# Mutating a nanobody against the chemotaxis protein CheW

The target is CheW, a chemotaxis adaptor protein, here from a Planctomycetales bacterium. Its site consists mainly of strands and neighbouring loops.

Target sequence: MVAMTQDRVCIGADEVQLVTFYCGDVLLGLRIEQVQEINRQTTVTPVPEASDFVSGAINLRGELATVIDLNKVLGLARPSITKKTRNVMVTQEKELIGLLVDSVSDIITVPVTDLVESPANVIGIDARFFQKVYVTPDNIVVLLELDEVIQQNE

Starting nanobody: EVQLVESGGGLVQPGGSLRLSCTTSTSSFSSLEMGWYRQAPGKQRELVASIILRVFTDYADSMKGRFTISRDNARNTVFLEMNNLTTEDTAVYYCNANNPYPYADDEEYWGQGTQVTVSS

In silico complex, binder last:
Amino acid sequence: MVAMTQDRVCIGADEVQLVTFYCGDVLLGLRIEQVQEINRQTTVTPVPEASDFVSGAINLRGELATVIDLNKVLGLARPSITKKTRNVMVTQEKELIGLLVDSVSDIITVPVTDLVESPANVIGIDARFFQKVYVTPDNIVVLLELDEVIQQNE
Amino acid sequence: EVQLVESGGGLVQPGGSLRLSCTTSTSSFSSLEMGWYRQAPGKQRELVASIILRVFTDYADSMKGRFTISRDNARNTVFLEMNNLTTEDTAVYYCNANNPYPYADDEEYWGQGTQVTVSS
């Protein structure tokens, strides 16, 4: 399968595409270039002696990928796994890592100038986990600081 | 209500190929998570492939490399290309659609299914 990752919209230098998803009531985003895949493999193999933030591991195409419980990292309630639960797969230092999220939402295109710095702790999440937000009249999209989230697992 | 109509099933010899199509009645097709499932006689229904957020594909491990899911939003159609078929691929194939939004009701829709039979 090739076409779906190649269907990402080529946009101008003054815009970015965000993949958005929910943990609890918090709407989060990552740049689309940071997301390798999204899958439904939410049944995980336990990883002995892993940190409390690790949900487990999954087998992707013969390779193991660690799945991080994003709700736990962010200090949010840990809801039960549902049929809407997804892994958002990202790459850190050539390692494939999954972020367990409550649901996906959409891919949105936003002007870079609309990404603003967030006041610390406004949404009940430690500001180290995000540097920018996208604010609309109806909601706030919190741009996740991926390096900080993954560093918690180390 | 979303209605899903599958086509393209039939009888094929081992090693052959088929392309399944699923056309939906809704103009909001591009917002749905679309997929293909199959059920062989005496087996549970299993995922074959799905498309998430219009761009991210998910395949059951046993299907990848041989099967390809794609979608044509202009025609409200999702496809499953099946290559190098074996008798173990014989099943009824179902098109599936669901609303990915977290607070939506469990809005899940199924087609009637199309039979794929692989035999020599």
């Amino acid at each position: 399968m090739v076409a779906m990752t190649q269907d990402r919209v080529c946009i101008g230098a003054d815009e970015v595409q965000l993949v958005t998803f929910y943990c609890g009531d918090v709407l989060l985003g990552l740049r689309i270039e940071q997301v390798q895949e999204i899958n439904r493999q939410t049944t995980v193999t336990p990883v002995p002696e892993a940190s409390d933030f690790v949900s487990g591991a999954i087998n992707l195409r013969g390779e193991l990928a660690t799945v991080i419980d994003l709700n736990k990292v962010l200090g949010l309630a840990r809801p039960s796994i549902t049929k809407k639960t997804r892994n958002v797969m990202v790459t850190q230092e050539k390692e494939l890592i999954g972020l367990l999220v409550d649901s996906v939402s959409d891919i949105i295109t936003v002007p870079v100038t609309d990404l603003v710095e967030s006041p610390a702790n406004v949404i009940g999440i430690d500001a180290r986990f995000f540097q920018k937000v996208y604010v609309t009249p109806d909601n706030i999209v919190v741009l996740l600081e991926l390096d900080e989230v993954i560093q918690q697992n180390e | 209500e979303v209605q899903l109509v599958e086509s393209g099933g039939g009888l094929v010899q081992p090693g052959g190929s088929l392309r399944l199509s699923c056309t939906t009645s809704t103009s909001s097709f591009s917002s749905l998570e679309m997929g293909w499932y199959r059920q062989a006689p005496g087996k549970q229904r299993e995922l074959v492939a799905s498309i998430i957020l219009r761009v991210f594909t998910d395949y059951a491990d046993s299907m990848k490399g041989r099967f390809t899911i794609s979608r044509d939003n202009a025609r409200n159609t999702v496809f499953l290309e099946m290559n190098n078929l074996t008798t173990e691929d014989t099943a009824v194939y179902y098109c599936n659609a669901n609303n990915p939004y977290p607070y939506a009701d469990d809005e899940e829709y199924w087609g009637q299914g199309t039979q794929v039979t692989v035999s020599s």

The target's strands present nonpolar V19, I38, V104 and I107 alongside acidic E37 and D106, while its loops supply D25, R40, K83 and K84. Each chain is numbered sequentially, without an antibody scheme. All structures and binding changes here are computed, and none is confirmed by measurement.

Each mutant is built on and compared with the working design, the best so far. CDR1, CDR2 and CDR3 are the nanobody's binding loops.

## N98D + P102R

In CDR3, N98 grazes target R40, and P102 rests against target Y22 and S103. Does N98D + P102R weaken or strengthen binding?

Prediction: It strengthens binding and becomes the working design. D98 forms a salt bridge with target K84, which loses its hydrogen bond to binder Y101. R102 keeps target Y22, hydrogen-bonds to the G24 backbone and pairs with D25. Complementary charges probably help, though neither mutation can be credited alone.

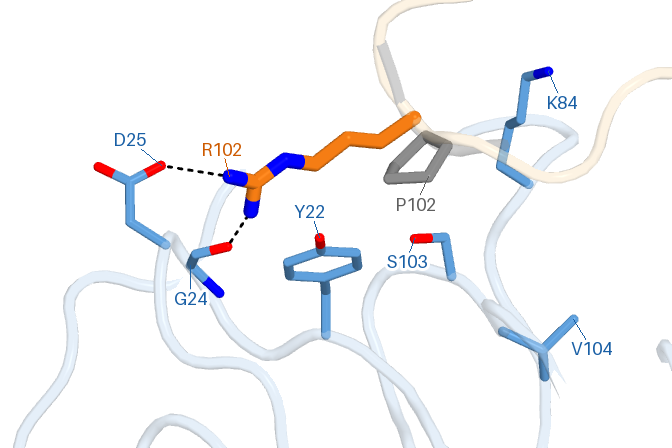
P102R, with the old side chain gray, the new one orange, and target residues including Y22, G24 and D25 blue. Only one of the repeated predictions is pictured each time, with dashes for its possible hydrogen bonds; the text counts only contacts that most of the models share.

## E108Y

E108 in CDR3 forms a salt bridge with target K83. How does E108Y fare against the working design?

Prediction: About equally, so it is not kept. Tyrosine lies against target K83, and binder Y59 meets target M1. Packing may compensate for the lost charge pair.

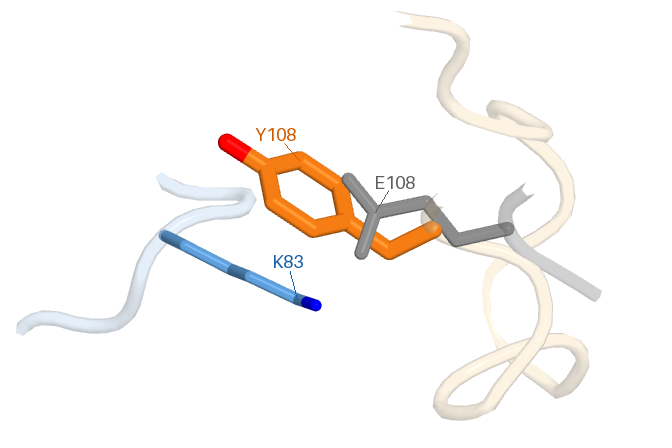
E108Y beside target K83.

## F56R + Y101M

F56 in CDR2 covers target V19, V35, E37 and I38, while Y101 in CDR3 brushes target K84. Would F56R + Y101M compromise the binder's hold?

Prediction: Yes, probably, and it is dropped. The mutant cannot be placed reliably on the target. A charge on that largely nonpolar patch is a plausible cause, but Y101M may contribute.

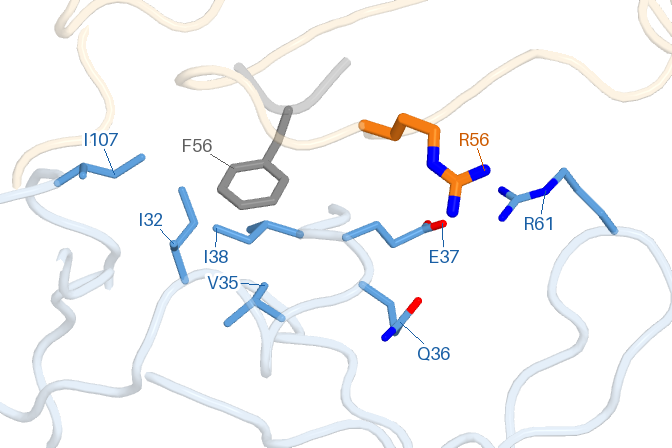
F56R among target residues including V35, E37 and I38.

## T57D

T57 in CDR2 only skims target M4. Does T57D weaken or strengthen binding?

Prediction: It weakens binding, so threonine stays. No dependable bound structure emerges, and the faint original contact does not explain the loss.

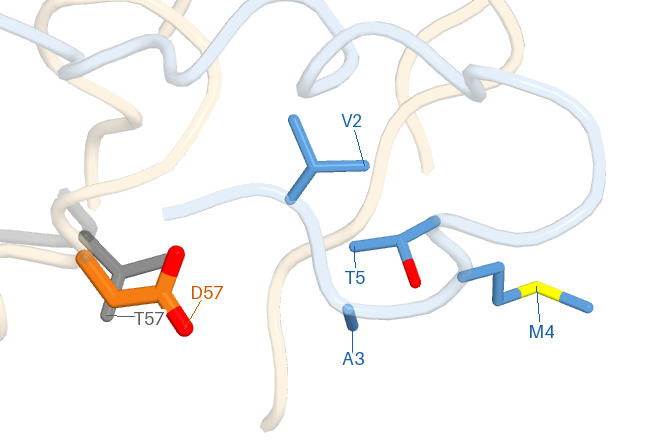
T57D near target V2, A3, M4 and T5.

## D58N

D58 in CDR2 sits against target N39. How does D58N compare with the working design?

Prediction: It fares far better and is carried forward. N58 hydrogen-bonds to the backbone of target I38. Unlike aspartate, asparagine can donate a hydrogen bond, and it brings no negative charge near target E37; both features may help.

Other contacts shift too. Binder D98 switches from target K84 to R40, binder D105 gains a backbone hydrogen bond with target K84, and binder I52 reaches target V104. Binder F56 and R102 lose target E37 and D25, respectively.

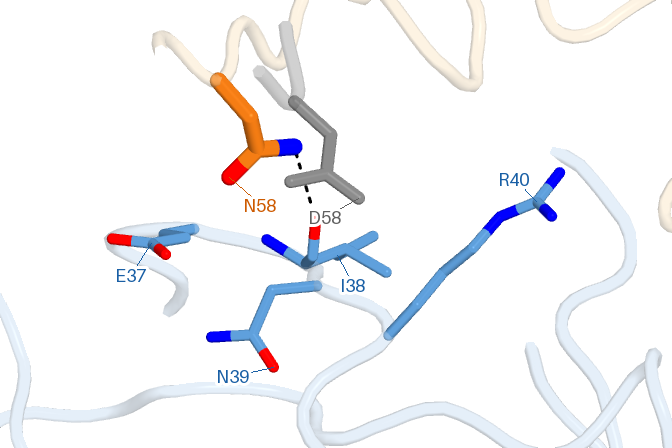
D58N with target E37, I38, N39 and R40.

## P100I

P100 in CDR3 leans on target V104. Would P100I compromise the hold?

Prediction: Unlikely; the hold probably stays the same, and the working design is unchanged. Isoleucine also meets target V104, apparently exchanging one nonpolar contact for another. Binder L53 gains target I38 and binder R102 regains target D25, without clear benefit.

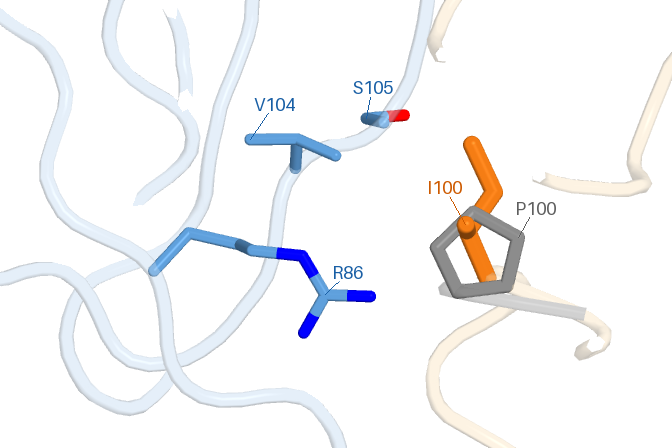
P100I beside target R86, V104 and S105.

## L53Y + Y101H

L53 in CDR2 nestles against target V104, D106 and I107. Binder Y101 lightly contacts target Y22, K84, V104 and S105. Does L53Y + Y101H weaken or strengthen binding?

Prediction: It weakens binding greatly and is discarded. Y53 adds target I38 and S105, hydrogen-bonding to the latter's backbone, and H101 also meets that serine. However, binder R54 loses its salt bridge with target D106, and binder I52 loses target V104. The bulkier ring at 53 may gain its contacts by displacing its neighbours.

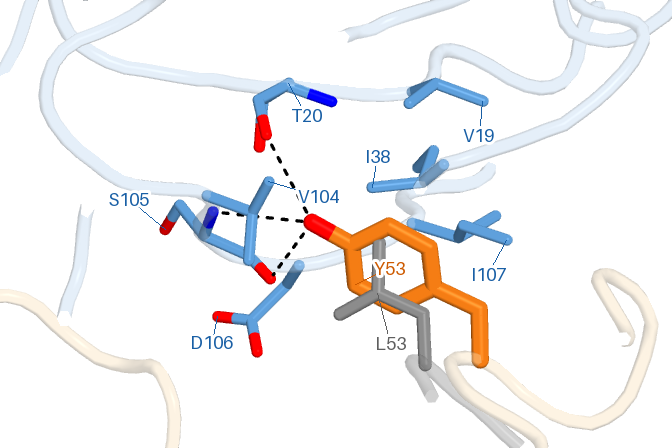
L53Y among target residues including I38, V104, S105 and D106.

## I52F + R102T

I52 in CDR2 contacts target I38 and V104, while binder R102 engages target Y22 and the G24 backbone. How does I52F + R102T fare?

Prediction: Far worse, and it is rejected. There is no trustworthy bound arrangement to inspect. Phenylalanine may crowd the strands, threonine may be too short to reach the target loop, or both.

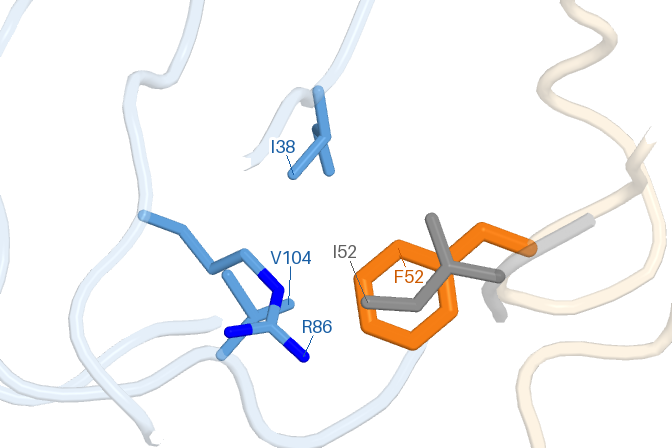
I52F with target I38, R86 and V104.

## E108S

Binder E108 now only grazes target R40. Would E108S loosen the hold?

Prediction: Unlikely; the hold is probably steady, and the working design stands. Serine just brushes target K83, so one marginal contact seems to replace another.

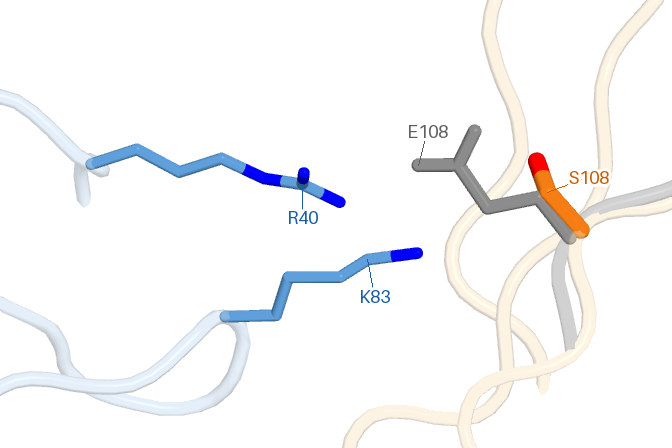
E108S near target R40 and K83.

## V55I + Y103K

V55 in CDR2 skims target I32 and I107, and Y103 in CDR3 has no lasting target contact. Does V55I + Y103K weaken or strengthen binding?

Prediction: It weakens binding and is set aside. I55 settles against target I32 and I107, K103 finds no steady partner, and binder R102 regains target D25. These contacts do not account for the decline.

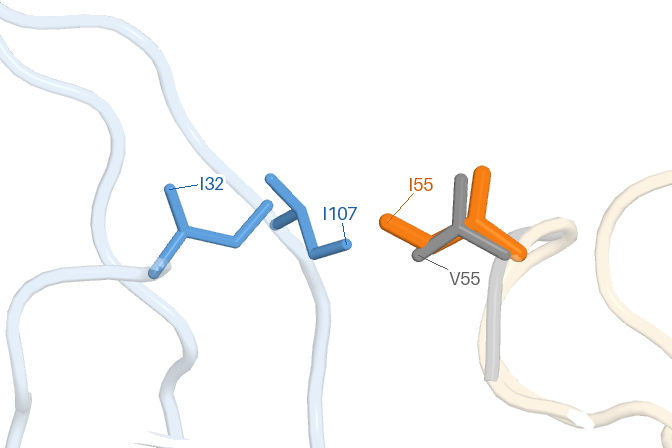
V55I beside target I32 and I107.

## Y101R

Binder Y101 makes only glancing contact with target Y22, K84, V104 and S105. How does Y101R compare with the working design?

Prediction: It fares about equally, so tyrosine stays. R101 hydrogen-bonds to the target's S105 backbone and pairs with its D106, while binder R102 regains target D25. The cost of stripping water from charged groups may cancel these gains.

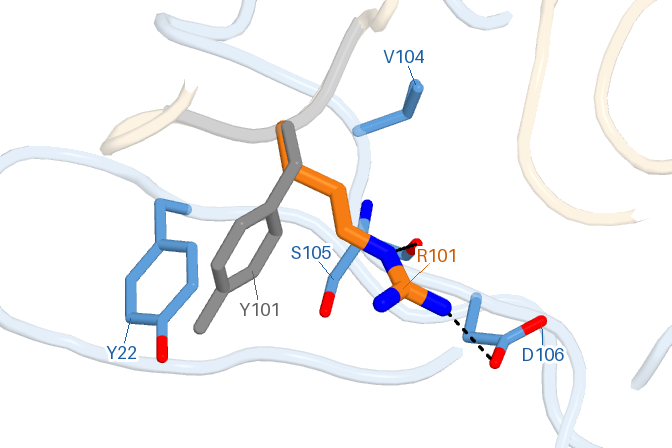
Y101R with target Y22, V104, S105 and D106.

## E33Y + R102Q

E33 in CDR1 forms salt bridges with target R40 and R86. Binder R102 contacts target Y22 and G24. Would E33Y + R102Q compromise the hold?

Prediction: Yes, probably severely, and it is not kept. Q102 preserves both contacts. Y33 lies against target R40 and hydrogen-bonds to it, and binder Y37 and N96 also bond to that arginine. But the glutamate's salt bridges vanish, as do the links from binder N58 to target I38 and binder D106 to target K84. Neutral hydrogen bonds seem a poor substitute for an acid facing two arginines, although R102Q may share the blame.

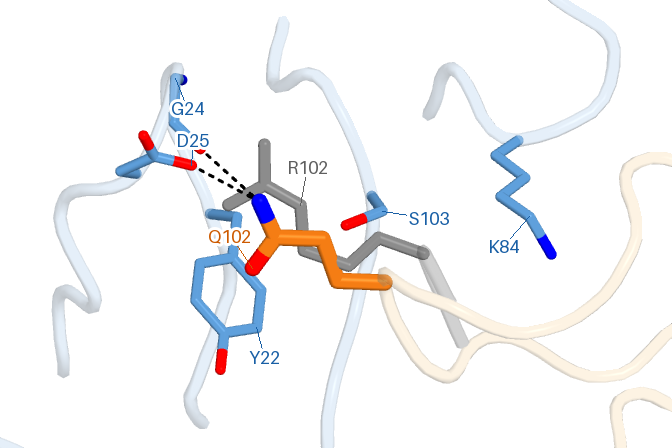
R102Q near target residues including Y22, G24 and D25.

## A104F + D106V

In CDR3, A104 brushes target K84, and the binder's D106 forms a salt bridge with the same lysine. Does A104F + D106V weaken or strengthen binding?

Prediction: It weakens binding sharply and is dropped. F104 scarcely reaches the lysine, V106 has no stable contact, and binder D105 loses its backbone hydrogen bond. Salt bridges return from binder D98 to target K84 and binder R102 to target D25, but apparently cannot offset the loosening of this stretch.

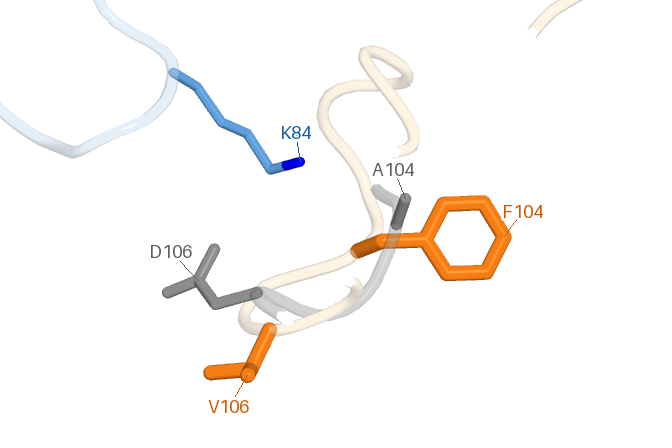
A104F + D106V beside target K84.

## P100S + D106K

Binder P100 rests on target V104, and binder D106 pairs with target K84. How does P100S + D106K fare?

Prediction: Far worse, so it is discarded. S100 merely grazes target K83 and K84, and K106 lacks a steady partner. Binder L53, R102 and D105 lose their links to target V104, G24 and K84, respectively. Repulsion between lysines and lost nonpolar packing are both plausible causes.

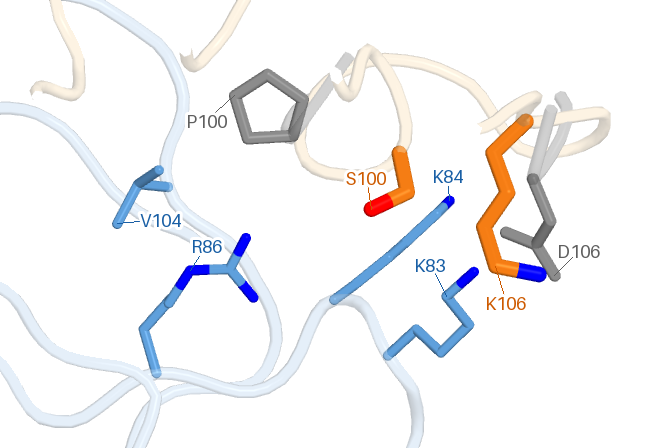
P100S + D106K with target K83, K84, R86 and V104.

## L53I + R102K

Binder L53 touches target V104, D106 and I107, while binder R102 engages target Y22 and G24. Would L53I + R102K compromise the hold?

Prediction: Yes, probably by a wide margin, and it is rejected. I53 keeps its partners and adds target I38. K102 retains the bond to target G24 but leaves Y22, and binder F56 loses target I32. Meanwhile, binder R54 and V55 gain target I107, and binder Y101 gains target Y22. This mixed picture hardly explains so large a loss; exact side-chain shape may matter at either position.

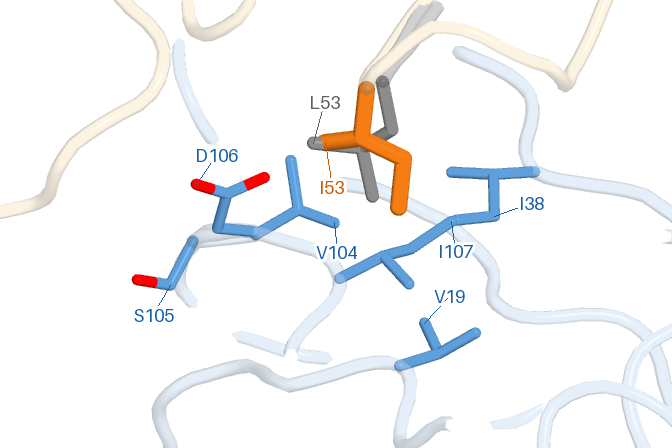
L53I among target residues including I38, V104, D106 and I107.

## P100I + E108S

Binder P100 lies against target V104, and binder E108 skims target R40. Does P100I + E108S weaken or strengthen binding?

Prediction: It strengthens binding and becomes the working design. I100 keeps target V104, and S108 now hydrogen-bonds to target K83. Binder D106 also meets that lysine, binder L53 gains target I38, and binder R102 pairs with target D25. Each mutation alone makes little difference, so small benefits may add up, or together they may reseat CDR3.

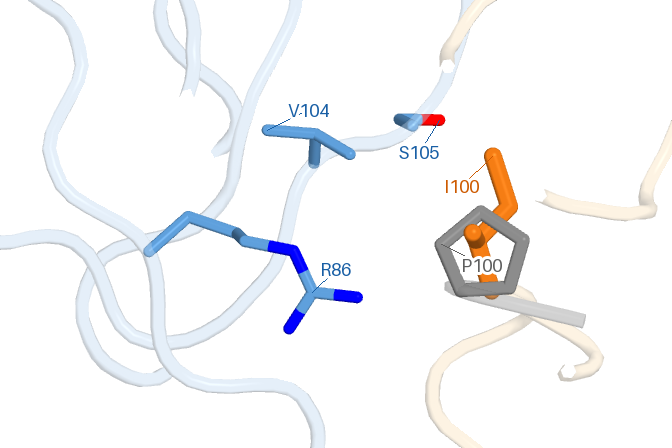
P100I near target R86, V104 and S105.

## L53N + R102Y

Binder L53 covers target I38, V104, D106 and I107, while binder R102 engages target Y22, G24 and D25. How does L53N + R102Y fare?

Prediction: Far worse, and it is not adopted. No reliable complex emerges. Asparagine probably suits the nonpolar patch poorly, and tyrosine cannot form arginine's salt bridge, but their effects are not separated.

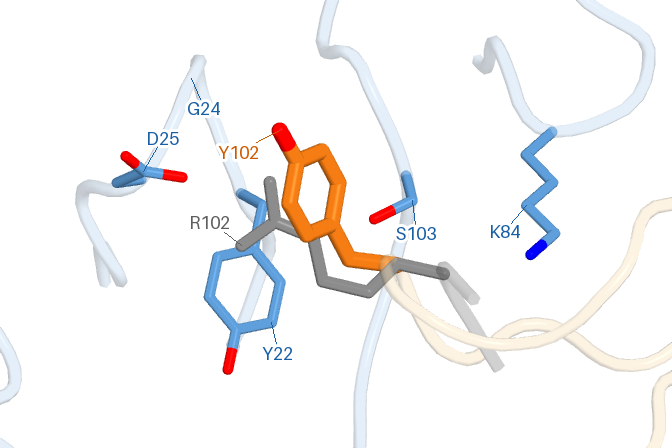
R102Y with target residues including Y22, G24 and D25.

## What CheW wants from a binder

The best design carries D58N + N98D + P100I + P102R + E108S. It is predicted to bind far better than the start, with a confidently modelled interface.

Final sequence: EVQLVESGGGLVQPGGSLRLSCTTSTSSFSSLEMGWYRQAPGKQRELVASIILRVFTNYADSMKGRFTISRDNARNTVFLEMNNLTTEDTAVYYCNADNIYRYADDESYWGQGTQVTVSS

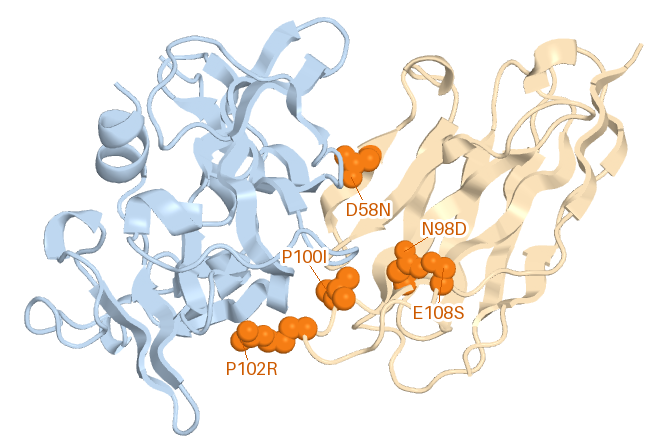
The final complex, with the target pale blue, the binder pale orange and the mutated side chains as orange spheres.

The predictions favor a nonpolar core of binder I52, L53 and F56 over target I38, V104 and I107. Beside it, they favor a neutral amide at 58 that bonds to the target backbone, the clearest gain from a single mutation.

Around that core they favor complementary charges: binder E33 and D98 facing target arginines, binder D106 facing target K84, binder R54 facing target D106, and binder R102 reaching target Y22 and D25. Isoleucine at 100 and serine at 108 are favored together.

They disfavor an acid at 57. Mutants that remove the acid at binder 33 or 106, or replace binder I52, L53, F56 or R102, also fare worse, though that evidence comes only from paired mutations. Extra contacts alone do not ensure better predicted binding, especially when established ones are lost.